# Editing a minibinder against a Nocardiopsis RelE/ParE toxin

The target is a RelE/ParE family toxin from a type II toxin-antitoxin system in Nocardiopsis. Its site is a helical surface mixing greasy and charged side chains, bordered by loops.

Target sequence: MTTPNRRHRRLMPFGPAPGQTRLLTLELEPEVEAKLDAIREDEYVVVLRLAEMLALMGRRLTEPQAKPLGEGVYELRPGAWRLTYWFPSEDRIVFLTMFRKQRDRDTRQVTYAKSTRKRCEREHFAADPHGSWFDRPREEK

The starting binder has 70 residues and three helices: MKEKEKFKKLFKEIFEELDRYKDEIIELKRNGADEEKIEKVMDKFAEAYEKLQKLLKGFPYSEFAFKLLN

Every structure and outcome here is a computational prediction, with no assay behind it. Each design edits the best binder so far, called the parent sequence.

## Aspartate 19 to leucine, glutamate 39 to tryptophan, glutamine 53 to asparagine

Binder Asp19 forms a salt bridge with target Arg49, while Glu39 touches target Arg60 and Gln53 hydrogen-bonds to target Gln65. This variant is predicted to lose much of its affinity, and finds no reliable placement. Removing acids beside target arginines may contribute.

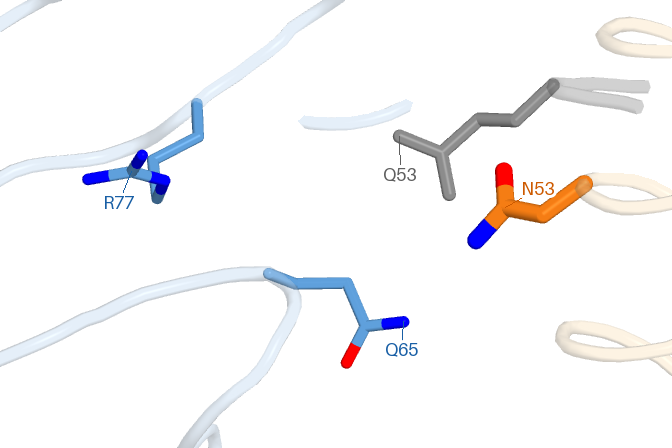
Glutamine 53 to asparagine near target Gln65 and Arg77, with the old side chain gray, the new one orange and target residues blue. Only one of the repeated predictions is pictured each time, with dashes for its possible hydrogen bonds; the text goes by what most predictions agree on, which may be fewer bonds.

## Phenylalanine 11 to valine, phenylalanine 15 to tyrosine, phenylalanine 66 to valine

Binder Phe11 grazes target Val45, Phe15 rests on target Val45 and Arg49, and Phe66 meets target Glu41. Together, the edits impair predicted binding. Tyr15 and Val66 keep their partners, but Val11 loses touch. Trading rings for valines may thin the packing.

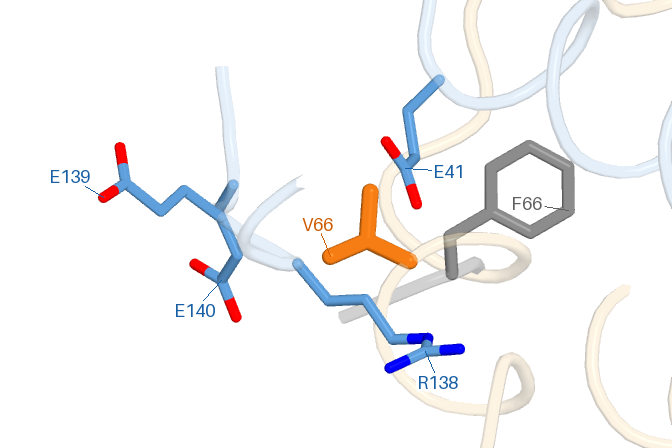
Phenylalanine 66 to valine, overlaid near target Glu41 and Arg138.

## Isoleucine 25 to glutamine, glutamate 50 to tyrosine

Binder Ile25 lies against target Leu56, and Glu50 brushes target Pro64 and Gln65. Grafting this pair onto the parent sequence greatly loosens its modelled grip, leaving no dependable pose. Polar glutamine may suit the greasy leucine poorly, though either edit could be responsible.

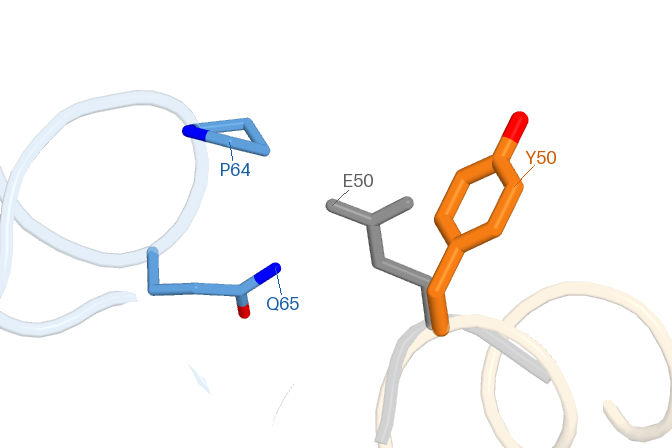
Glutamate 50 to tyrosine, overlaid near target Pro64 and Gln65.

## Leucine 18 to methionine

Binder Leu18, in the first helix, leans on target Arg49. The variant is expected to keep about the same affinity, and the parent sequence stays. Methionine preserves the contact, probably because it is similarly sized and nonpolar.

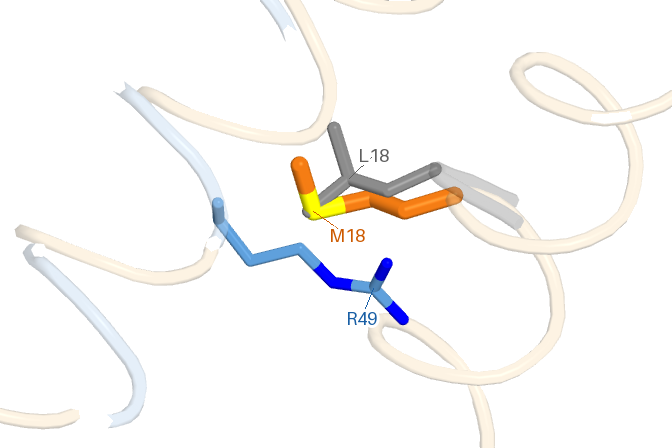
Leucine 18 to methionine beside target Arg49.

## Tyrosine 49 to lysine, glutamate 63 to aspartate, lysine 67 to arginine

Binder Tyr49 hydrogen-bonds to the target's Val46 backbone and nestles against its Arg49, Leu50, Met53 and Gln65. Binder Glu63 and Lys67 have no lasting partners. These edits severely impair predicted binding, and no convincing complex emerges. The likeliest cause is swapping a well-packed ring for a positive charge beside an arginine.

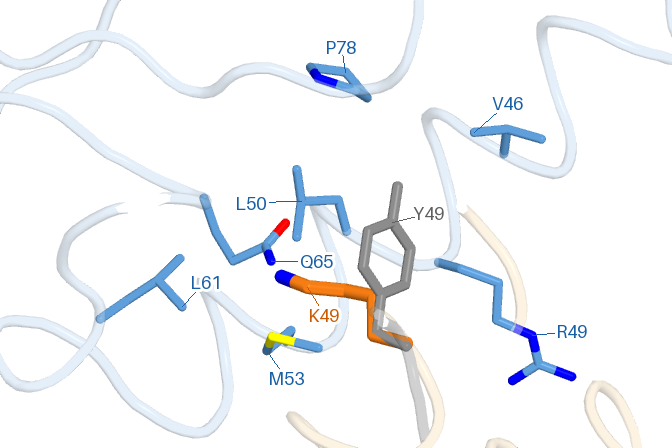
Tyrosine 49 to lysine, overlaid near target Val46, Arg49, Leu50 and Met53.

## Leucine 18 to tryptophan, glutamate 39 to glutamine, leucine 56 to lysine

Binder Leu18, Glu39 and Leu56 touch target Arg49, Arg60 and Val46, respectively. Adding these edits sharply loosens the computed grip, with no trustworthy pose. Bulk and charge change together, so the cause is unresolved.

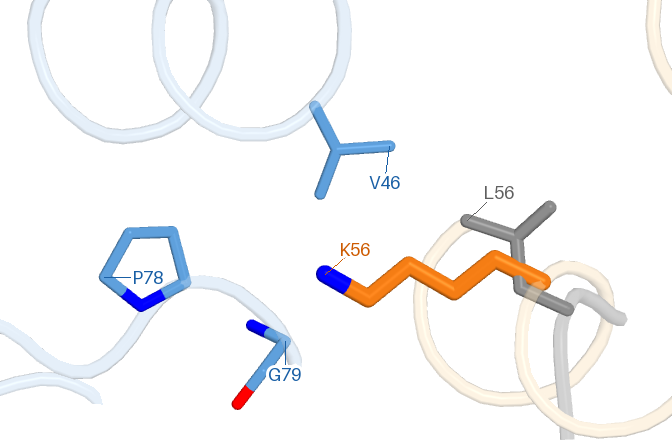
Binder leucine 56 to lysine, overlaid near target Val46, Pro78 and Gly79.

## Lysine 29 to methionine

Binder Lys29 touches target Leu23 and Leu56, hydrogen-bonding to the latter's backbone. This variant is predicted to lose affinity. The binder shifts, and Met29 retains only target Leu56. Methionine cannot donate that hydrogen bond, which may matter in this setting.

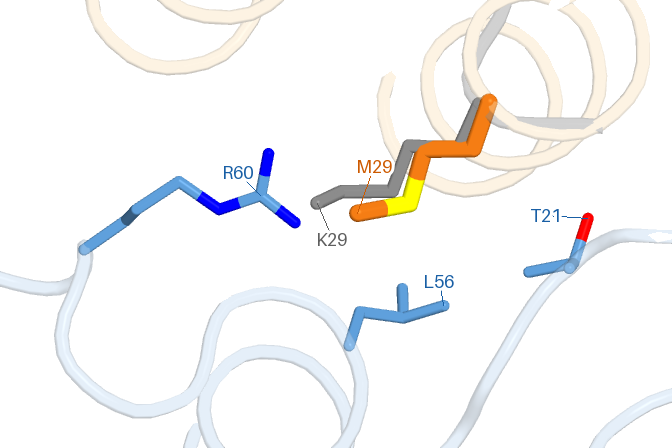
Lysine 29 to methionine, overlaid near target Thr21, Leu56 and Arg60.

## Leucine 56 to phenylalanine

Binder Leu56, in the second helix, sits against target Val46. The edit badly impairs predicted binding and leaves the placement uncertain. Phenylalanine is also greasy, so size or shape is the likelier problem.

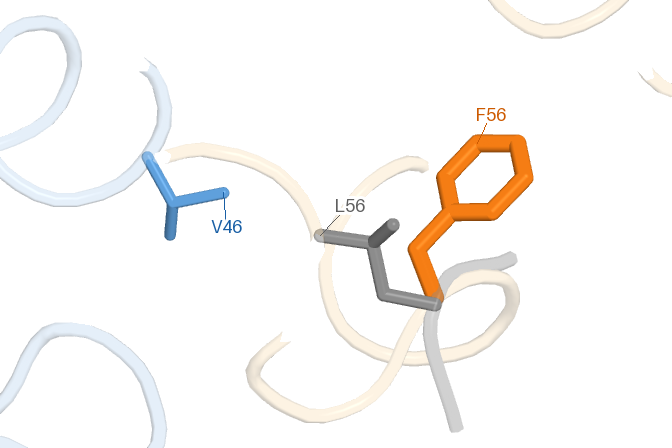
Binder leucine 56 to phenylalanine, overlaid near target Val46.

## Lysine 22 to alanine

Binder Lys22 forms a salt bridge with target Glu52 and touches target Leu56, though it lies near the like-charged target Arg49. Alanine greatly loosens the modelled grip, and no reliable pose remains. The bridge and packing apparently outweigh any repulsion.

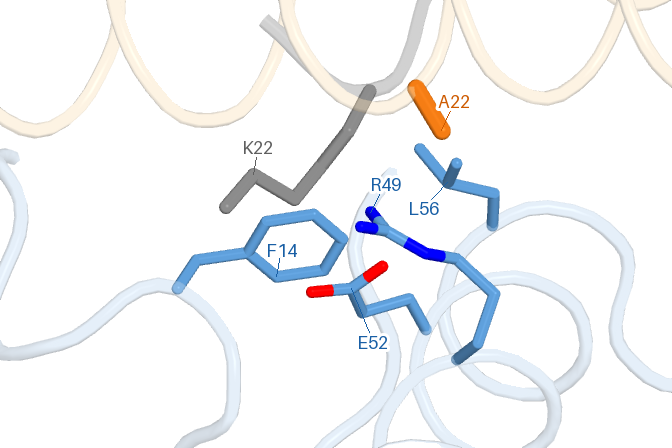
Lysine 22 to alanine near target Arg49, Glu52 and Leu56.

## Aspartate 19 to asparagine, phenylalanine 66 to glutamine

Binder Asp19 pairs with target Arg49, and Phe66 rests on target Glu41. The variant is expected to lose affinity. In a shifted pose, Asn19 hydrogen-bonds to the arginine without the charge attraction, and Gln66 has no steady partner. Either loss could count.

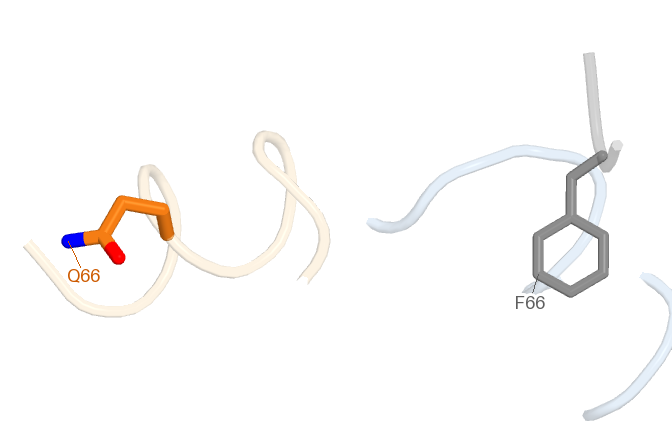
Phenylalanine 66 to glutamine, overlaid, with no target residue close enough to draw.

## Lysine 29 to methionine, alanine 46 to isoleucine

Binder Lys29 contacts target Leu23 and Leu56, while Ala46 just reaches target Met53. The pair improves predicted binding and joins the parent sequence. Met29 lies on target Arg22 and Leu23, and Ile46 on target Met53 and Met57. Since Met29 alone did worse, isoleucine appears to make the difference here, probably by filling space against the methionines.

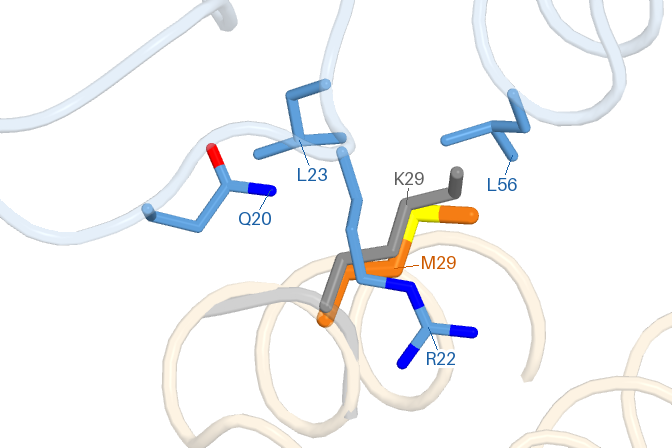
Lysine 29 to methionine near target Arg22, Leu23 and Leu56.

## Phenylalanine 11 to leucine, leucine 18 to valine, glutamine 53 to serine

Binder Phe11 now touches target Val45, Leu18 meets target Arg49, and Gln53 skims target Gly79. Grafting in these smaller residues greatly loosens the predicted grip. Val18 keeps its partner while Leu11 and Ser53 lose theirs, suggesting too little reach.

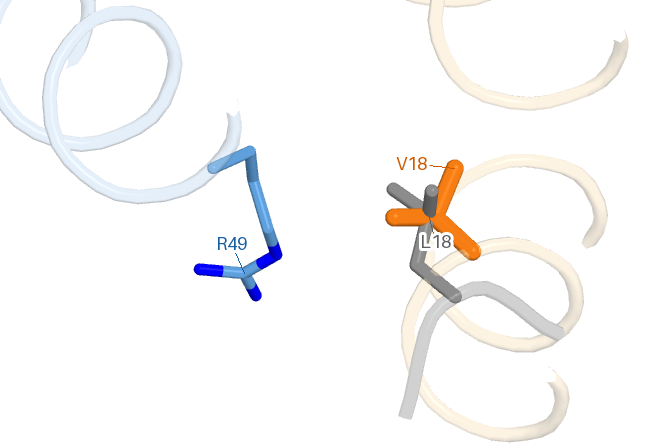
Leucine 18 to valine beside target Arg49.

## Arginine 30 to asparagine

Binder Arg30 rests on target Gln20 and Leu23. The variant is predicted to gain affinity and becomes the parent sequence. Asn30 only brushes target Gly19 and Thr21, which hardly explains the gain. The binder does shift, bringing its Ile25 onto target Met53 and its Met29 onto target Leu56, so the benefit may be indirect.

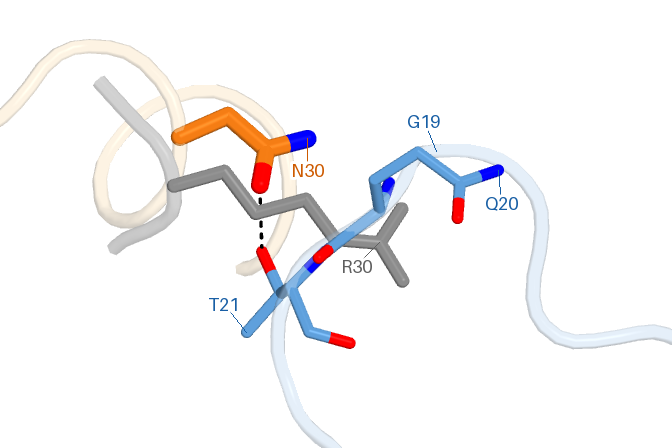
Arginine 30 to asparagine, overlaid near target Gly19, Gln20 and Thr21.

## Tyrosine 49 to tryptophan, phenylalanine 66 to glutamine, asparagine 70 to glutamine

Binder Tyr49 still hydrogen-bonds to the target's Val46 backbone. Phe66 now nestles among target residues including Phe14, Glu41, Tyr44 and Val45, and Asn70 hydrogen-bonds to the target's Glu139 backbone. The edits strongly impair modelled binding. The pose moves: Trp49 packs widely but lacks the hydrogen bond, Gln66 touches only target Arg40, and Gln70 disengages. Any of these could contribute.

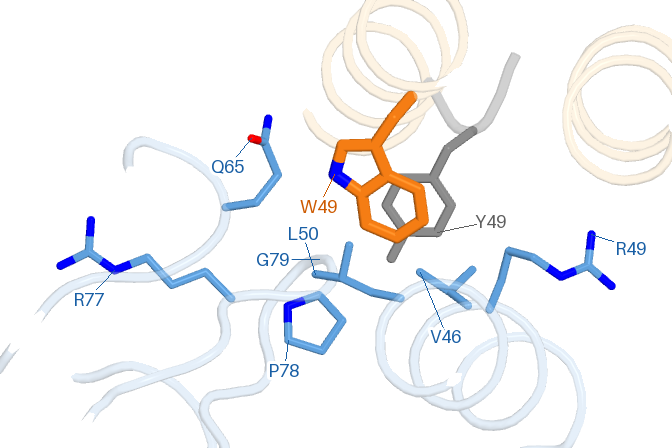
Tyrosine 49 to tryptophan near target Val46, Arg49, Leu50 and Pro78.

## Leucine 18 to tyrosine

Binder Leu18 still leans on target Arg49. Tyrosine loosens the predicted grip. It hydrogen-bonds to target Glu52 and the Arg49 backbone, but binder Asp19 loses its salt bridge and binder Phe15 loses packing. The larger ring seems to disrupt its neighbours.

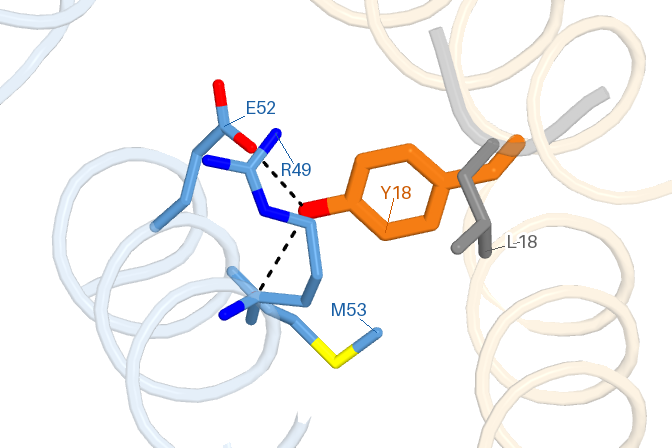
Leucine 18 to tyrosine near target Arg49, Glu52 and Met53.

## Glutamate 35 to asparagine, phenylalanine 45 to tyrosine, alanine 65 to glutamate

Binder Glu35 forms a salt bridge with target Arg60, Phe45 touches target Met53, and Ala65 grazes target Glu41, Asp42 and Val45. This variant is expected to gain affinity, and all three edits are carried forward. Asn35 hydrogen-bonds to target Arg60, while Glu65 has no lasting contact. Tyr45 keeps target Met53 and adds packing and a backbone hydrogen bond at target Arg49. That is a plausible benefit, though no edit is tested alone.

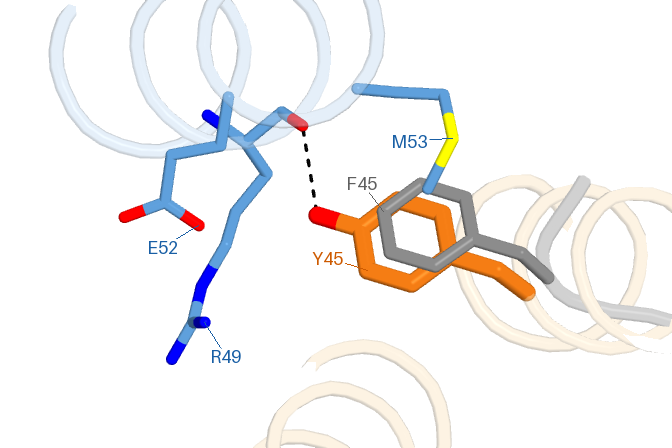
Phenylalanine 45 to tyrosine near target Arg49, Glu52 and Met53.

## Leucine 56 to lysine

Binder Leu56 now only skims target Asp42 and Val46. Lysine severely impairs predicted binding. It forms a salt bridge with target Asp42 but approaches the positive target Arg40, and binder Tyr45 loses packing on target Arg49. Given the phenylalanine result, this position may tolerate little beyond leucine's shape.

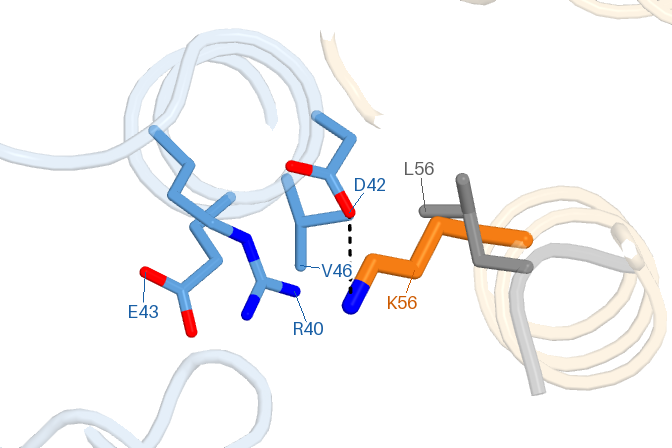
Binder leucine 56 to lysine near target Arg40, Asp42 and Val46.

## Isoleucine 25 to alanine, methionine 29 to serine, asparagine 70 to alanine

Binder Ile25 touches target Met53 and Leu56, Met29 touches target Arg22 and Leu56, and Asn70 has no steady partner. These edits leave the modelled grip about unchanged and are not kept. Ala25 retains target Leu56, Ser29 makes only glancing contacts, and Ala70's backbone hydrogen-bonds to target Arg138. New packing elsewhere may offset the losses.

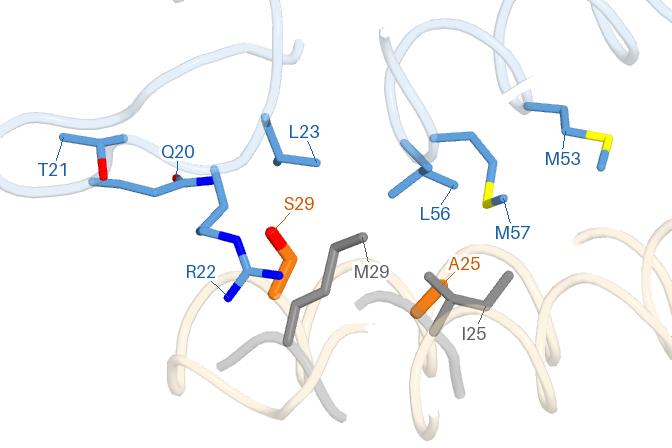
Methionine 29 to serine and isoleucine 25 to alanine near target Arg22, Met53 and Leu56.

## What this target wants

The best design carries Met29, Asn30, Asn35, Tyr45, Ile46 and Glu65. It is predicted to bind far better than the start, with a confidently modelled interface.

Final sequence: MKEKEKFKKLFKEIFEELDRYKDEIIELMNNGADNEKIEKVMDKYIEAYEKLQKLLKGFPYSEFEFKLLN

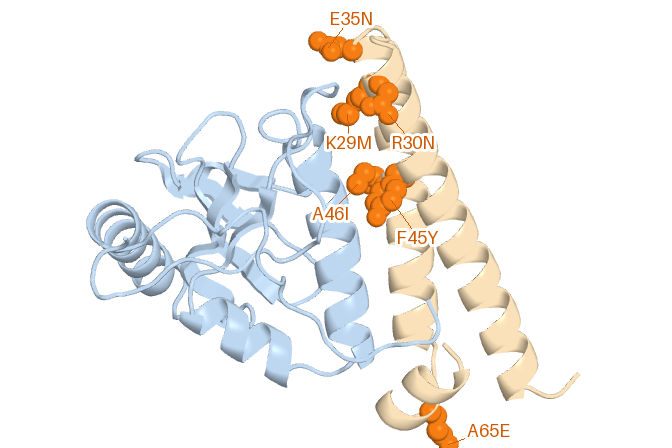
The final complex, with the target pale blue, the binder pale orange and changed side chains as orange spheres.

The predictions favor nonpolar cover for target Met53, Leu56 and Met57, supplied by binder Ile25, Ile26, Ile38 and Met42. Isoleucine also suits binder position 46, although it ends up against target Gln65. Binder Tyr45 and Tyr49 combine ring packing with hydrogen bonds to the target backbone, while Phe15 and Phe66 cover target Val45.

Around that core, the models favor binder Lys22 opposite target Glu52, and acids at binder positions 19 and 39 opposite target Arg49 and Arg60. Binder position 30 prefers asparagine to arginine, and 18 accepts leucine or methionine.

The predictions argue against truncating binder Lys22, placing a large ring at 18, or replacing binder Leu56 with phenylalanine or lysine. Designs replacing binder Tyr49 or Phe66 also fare worse, though always with other edits present. A new hydrogen bond or salt bridge seems a poor trade when it disturbs the neighbouring contacts.